# Substitutions in a minibinder against a ParE-like toxin

The target is a ParE-like toxin domain-containing protein from Pseudomonadaceae.

Target sequence: MHTIQAILSSCPHQVSACHKAKALDIDQALHAGVPFTALGGKRVRCREGLLRFKLGSDWRLLYQLVATGYVPCALVSRQCFERELKRRRVIKAYNLQSQEKQA

Starting binder: HNNNKILTKKEQKLLITEMIKIIKELSGVPEKERAVYRALRRGFRRGSSLDELRNGVLKTLKKMIKDEDDFVELKVMVDALFESADEVFVNQ

The predicted pose of the binder on its target:
Amino acid sequence: MHTIQAILSSCPHQVSACHKAKALDIDQALHAGVPFTALGGKRVRCREGLLRFKLGSDWRLLYQLVATGYVPCALVSRQCFERELKRRRVIKAYNLQSQEKQA
Amino acid sequence: HNNNKILTKKEQKLLITEMIKIIKELSGVPEKERAVYRALRRGFRRGSSLDELRNGVLKTLKKMIKDEDDFVELKVMVDALFESADEVFVNQ
């Protein structure tokens, strides 16, 4: 588990002060109970409980649903977003080996 | 990597079935399901490799999906399915 401060202190140098300020605003609003959709967030359906917020065109701020609400888990570049989702895949329904044996 | 094996009818059916499950779960739009189905059927008729089938499916989806992040979600799952198909149908 991370805080938004920890995420921002370790994030890529290229993340602008404007984008960091937006990330803090999002975090504050989420803690205040503002719905993530009102903040421009979207559910990432290929991973359970993951939210994605855009910080400009180049950055993605990720939150994970836990027992106490949504907490920040990563700030990644647009180019690294695919790699992050690949690492976190949870759907097994496409495992052909298991299904071939059932046939 | 590029494989000349022609998938059997059983293998083709399994690939189609699992692909449609992915499209339903992540998009829920019948138009995308039909377009992807047609892309796979066309590839099977042409004797396409798994890599060619994968590229055809991804090209079809990219034309239909405007949001880059939405496309990336589908791409992640399509790639996983074709990796599994390579392991099960080709490399064992």

All structures and binding changes here come from computation, not measurement.

## Step 1: V76Y

V76, in the binder's fourth helix, rests against target L85, K86 and R89. What does a tyrosine do here?

Result: Predicted binding is far weaker, and no reliable bound arrangement emerges. The ring is probably too large for the space valine fills.

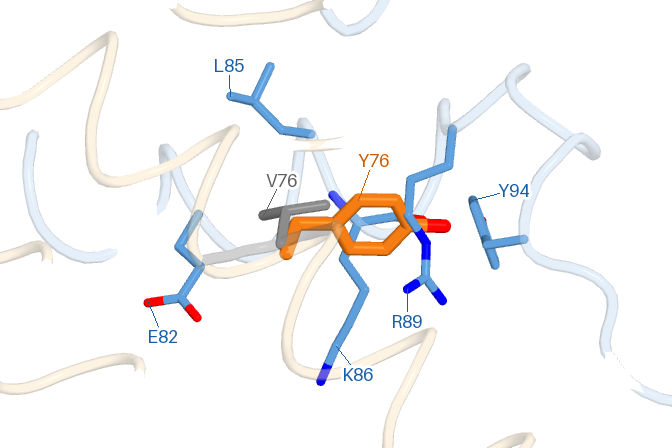
V76Y overlaid on the baseline pose near target L85, K86 and R89, with the old side chain gray, the new one orange and target residues blue. These views use one predicted model apiece and draw its polar contacts as dashes; the description keeps to bonds found in a majority of the models.

## Step 2: E18M, S84Y and V88R

Binder E18, in helix 1, touches target L96 and Q99. In helix 4, S84 hydrogen-bonds to target L96's backbone, and V88 meets target L96 and Q97. What if all three change?

Result: Predicted binding is about the same. Y84 hydrogen-bonds to target E100, while M18 loses Q99 and R88 finds no lasting partner, so gains and losses may cancel.

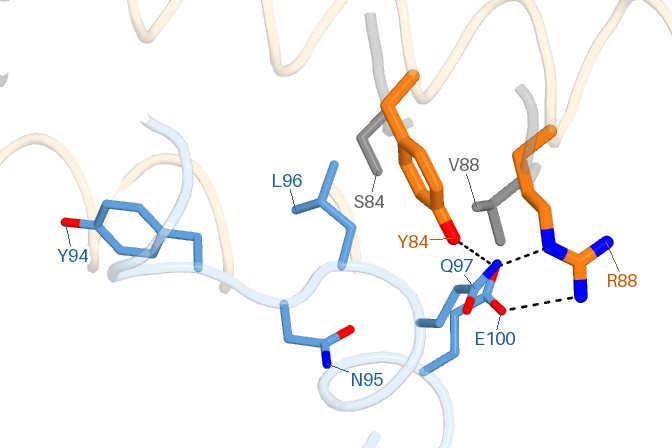
S84Y and V88R near target L96, Q97 and E100.

## Step 3: K75Y

K75, in binder helix 4, forms a salt bridge with target E82. How does tyrosine compare?

Result: The substitution is predicted to impair binding, and the binder's placement becomes uncertain. Losing the charge pair may contribute.

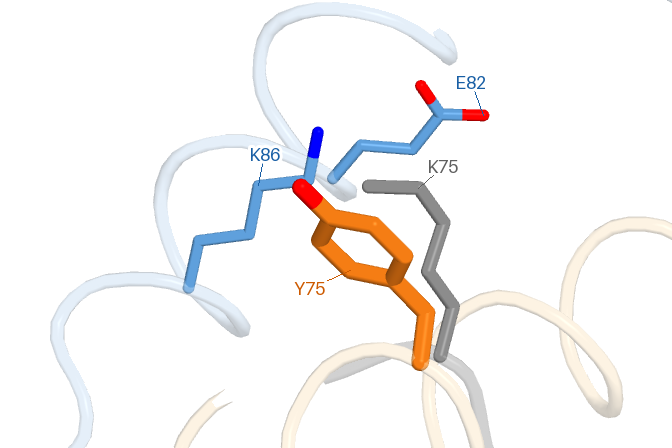
K75Y beside target E82 and K86.

## Step 4: M77F

Binder M77, also in helix 4, nestles against target C46, I91 and Y94. What happens with phenylalanine?

Result: Predicted binding is weaker, with no dependable model of the complex. A rigid ring may not fit where flexible methionine does.

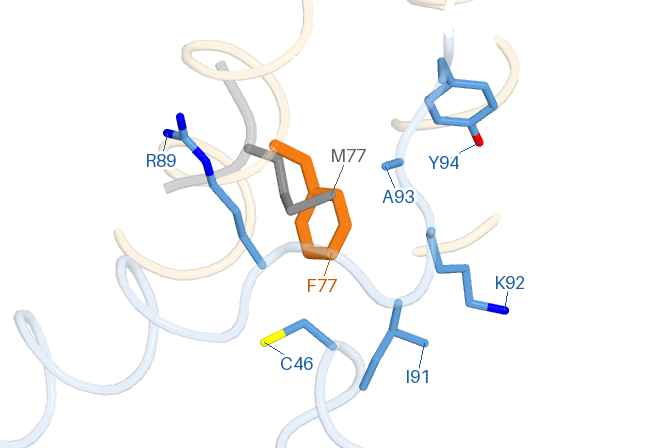
M77F among target C46, I91 and Y94.

## Step 5: F89L

Near the end of helix 4, binder F89 leans on target L96. What does the smaller leucine do?

Result: It is predicted to improve binding, and F89L enters the baseline. L89 has no steady contact, but binder L14 and L15 now reach target L96 as other helix 1 contacts fade. The benefit may come from this repacking.

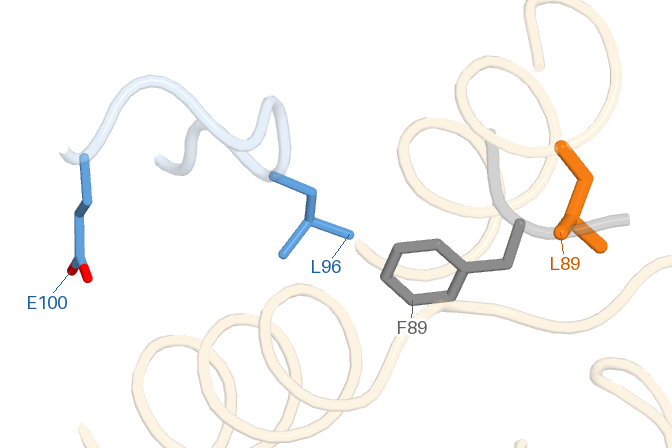
F89L near target L96 and E100.

## Step 6: E73H

Binder E73, in helix 4, lies against target V44 and C46 and hydrogen-bonds to the backbone of R45. How does histidine fare?

Result: Predicted binding is much weaker, and the binder cannot be placed with confidence. Histidine probably cannot reproduce the carboxylate's hold on this loop's backbone.

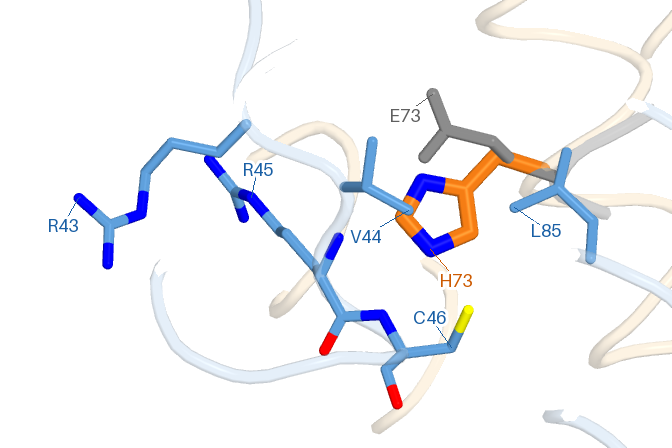
E73H beside target V44, R45 and C46.

## Step 7: A80E

Binder A80, in helix 4, only grazes target V90. What follows from a longer, acidic side chain?

Result: Predicted binding is stronger, and A80E is kept. E80 forms a salt bridge with target R47 and lies against R89, which also pairs with binder E83. Negative charge appears to suit these arginines.

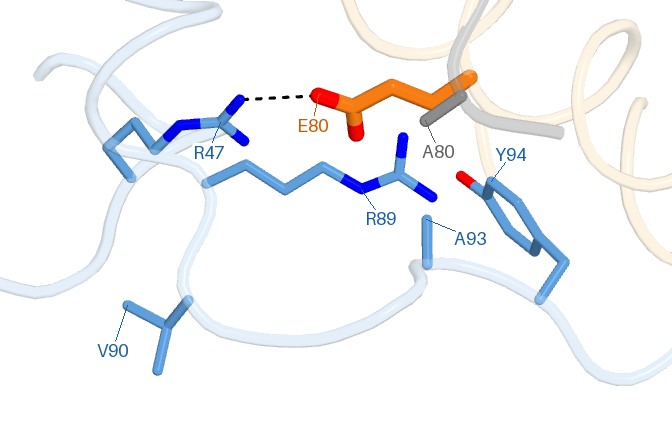
A80E near target R47, R89 and V90.

## Step 8: L81S

Next door, binder L81 contacts target Y94 and L96. What does a small, polar serine change?

Result: L81S is predicted to impair binding. Serine holds neither partner, the binder shifts, and its L14, I22 and V88 lose contacts too. Leucine likely anchors this hydrophobic patch.

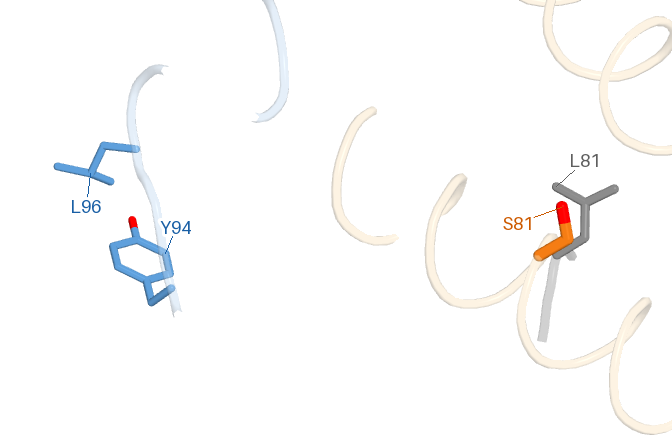
L81S beside target Y94 and L96.

## Step 9: V72I

Binder V72, early in helix 4, sits against target F81 and E82. Does isoleucine's extra carbon matter?

Result: Predicted binding is essentially unchanged. I72 touches the same residues, suggesting room for either side chain. The baseline keeps valine.

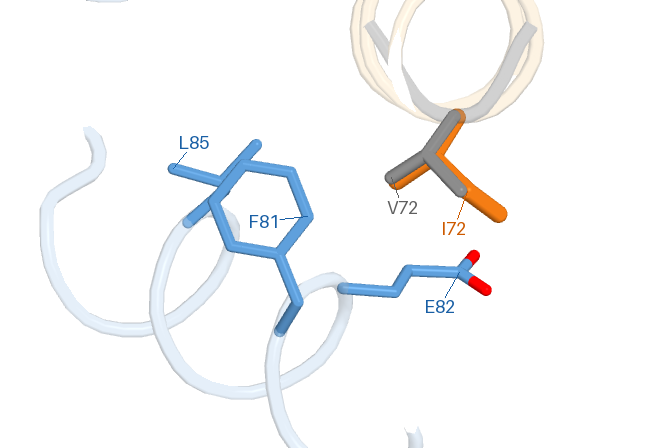
V72I against target F81 and E82.

## Step 10: E18G, L26W and K75R

In binder helix 1, E18 now touches target Y94, and L26 brushes target R45 and C46. Binder K75 pairs with target E82. How do these substitutions act together?

Result: They are predicted to impair binding. R75 keeps the salt bridge and W26 engages target R45, but G18 makes little contact. The binder shifts, its E73 losing target C46 and its L81 losing Y94. Glycine may destabilize the helix, though no single substitution can be blamed.

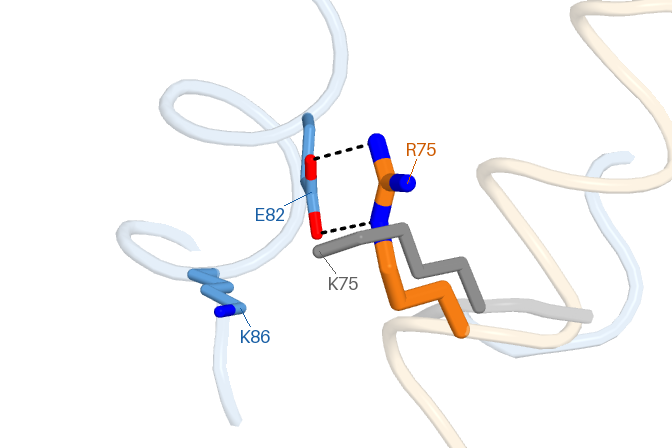
K75R beside target E82 and K86.

## Step 11: K32H, V72I and L89F

Binder K32, in helix 2, and L89 have no stable target partners, while V72 meets target F81 and E82. What does this combination do?

Result: Predicted binding is stronger, and all three join the baseline. The restored F89 touches target L96 again, I72 keeps valine's partners, and H32 makes no steady contact. Since V72I alone was neutral and F89L was earlier favored, the contacts do not readily explain the gain.

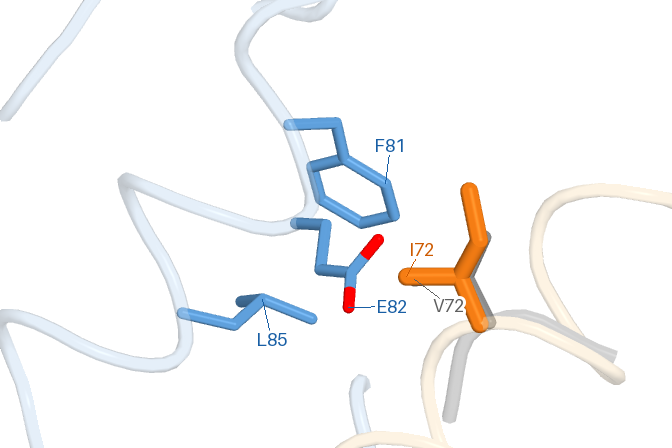
V72I near target F81, E82 and L85.

## Step 12: E80Q

Binder E80 forms salt bridges with target R47 and R89. How does glutamine, similar in shape but uncharged, compare?

Result: Binding is predicted to weaken. Q80 loses both bridges and only skims the target, which points to charge as glutamate's contribution.

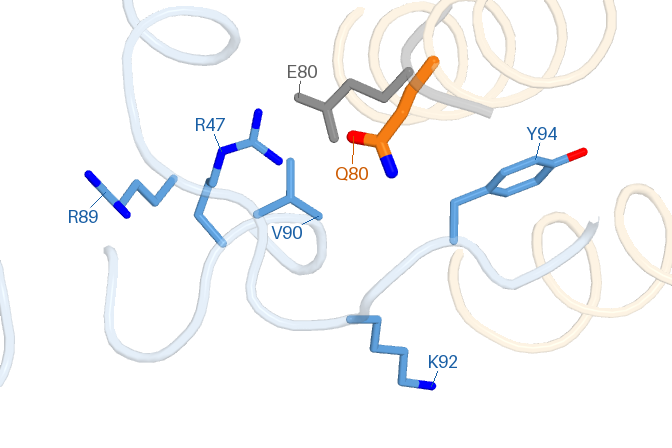
E80Q near target R47 and R89.

## Step 13: E25V, K75N and Q92V

Binder E25, in helix 1, scarcely reaches target R45. Binder K75 pairs with target E82, and the binder's last residue, Q92, hydrogen-bonds to target K101. What comes of replacing them?

Result: The trio is predicted to impair binding. V25 stays marginal, N75 trades the salt bridge for a hydrogen bond, and V92 lets go of K101. Either loss could matter.

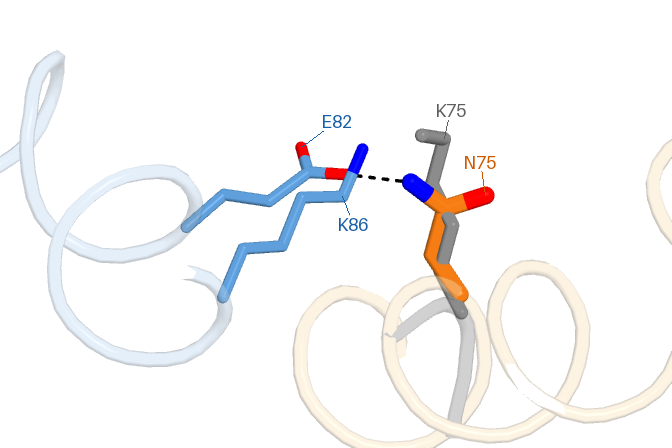
K75N beside target E82 and K86.

## Step 14: K75D

Binder K75 attracts target E82 but also lies near the target's positive K86. What does reversing its charge do?

Result: Predicted binding is weaker. D75 sits against the like-charged E82, so repulsion probably replaces attraction.

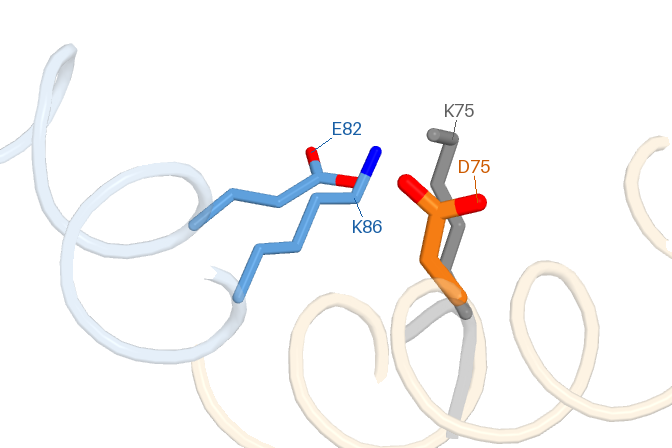
K75D beside target E82 and K86.

## Step 15: L14K

Binder L14, in helix 1, rests on target L96. How does lysine behave here?

Result: Predicted binding hardly moves, and the baseline stands. K14 still touches target L96 and adds a hydrogen bond to Q97's backbone. Its long carbon chain may stand in for leucine.

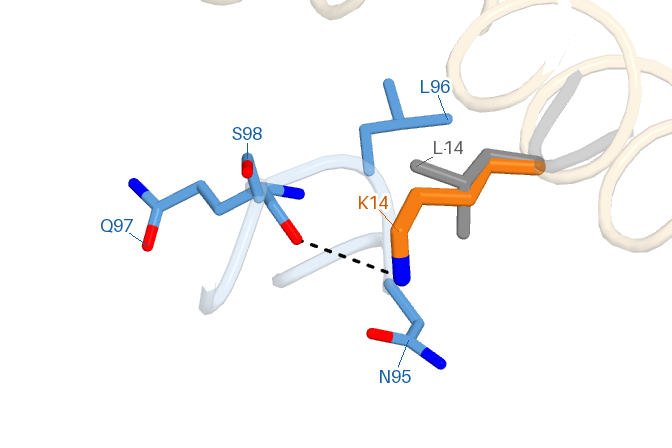
L14K near target L96 and Q97.

## Step 16: T17I, L26Y and E80A

In binder helix 1, T17 has no regular partner and L26 touches target R45. Binder E80 bridges target R47 and R89. What is the combined effect?

Result: Predicted binding stays level, and none is carried forward. I17 remains unengaged, Y26 keeps R45, and A80 loses both bridges. New contacts may compensate: binder E25 pairs with target K92, and binder V76 engages R89.

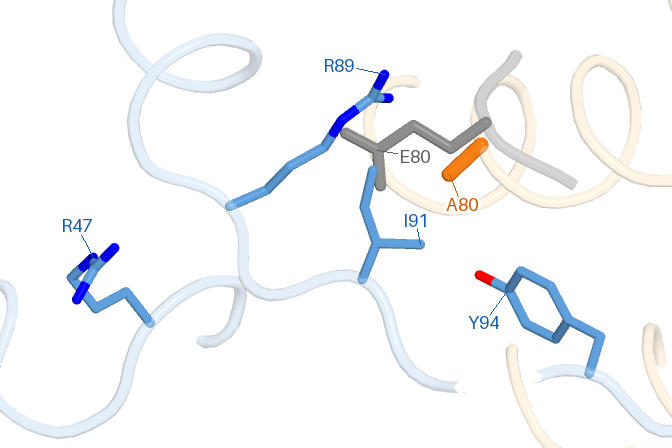
E80A near target R47 and R89.

## Step 17: E18H, I72V and E80Q

Binder E18 touches target Y94, N95 and L96. Binder I72 meets target F81 and E82, and binder E80 pairs with target R47 and R89. Where do these substitutions lead?

Result: Together they are predicted to impair binding. H18 and V72 retain most contacts, but the salt bridges from binder positions 80 and 83 disappear. E80Q is a plausible cause, given its effect alone.

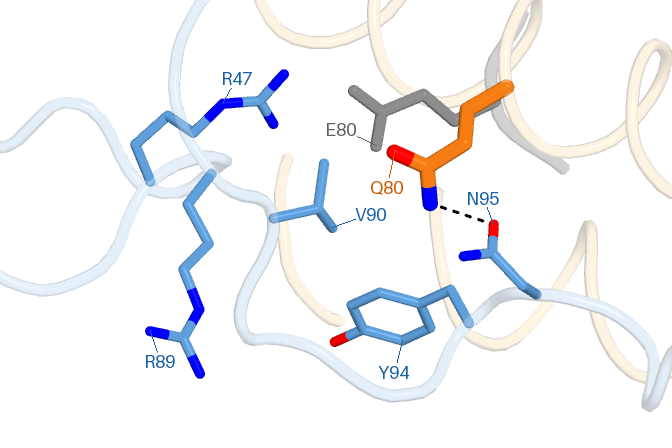
E80Q near target R47, R89 and N95.

## The final design

The best design comes from step 11. It differs from the start by K32H, V72I and A80E, and its predicted binding is far stronger.

Final binder: HNNNKILTKKEQKLLITEMIKIIKELSGVPEHERAVYRALRRGFRRGSSLDELRNGVLKTLKKMIKDEDDFIELKVMVDELFESADEVFVNQ

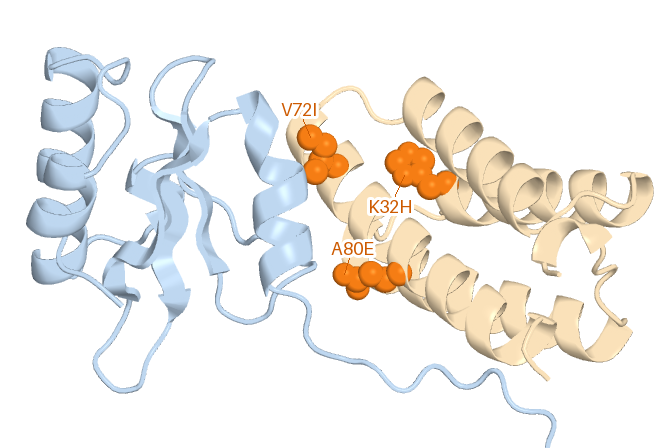
The final complex, with the target pale blue, the binder pale orange and the side chains changed by K32H, V72I and A80E as orange spheres.

## What this target wants

The predictions favor an interface carried by binder helix 4, with acidic side chains facing the target's basic ones. Binder E68, D69 and D70 pair with target R78, R52/R60 and K42, respectively, though these were never varied. Binder E80 engages target R47 and R89, and E83 adds a bridge to R89. The models also prefer glutamate at binder position 73, against the target's R45 backbone, and lysine at 75, opposite target E82.

For packing, they favor valine or isoleucine at binder position 72, compact valine at 76, flexible methionine at 77 and leucine at 81, against target Y94 and L96. Binder position 14 accepts leucine or lysine.

They argue against bulky rings at binder positions 73, 75, 76 and 77, an acid at 75, a small polar residue at 81, and removing the charge at 80 without compensating contacts.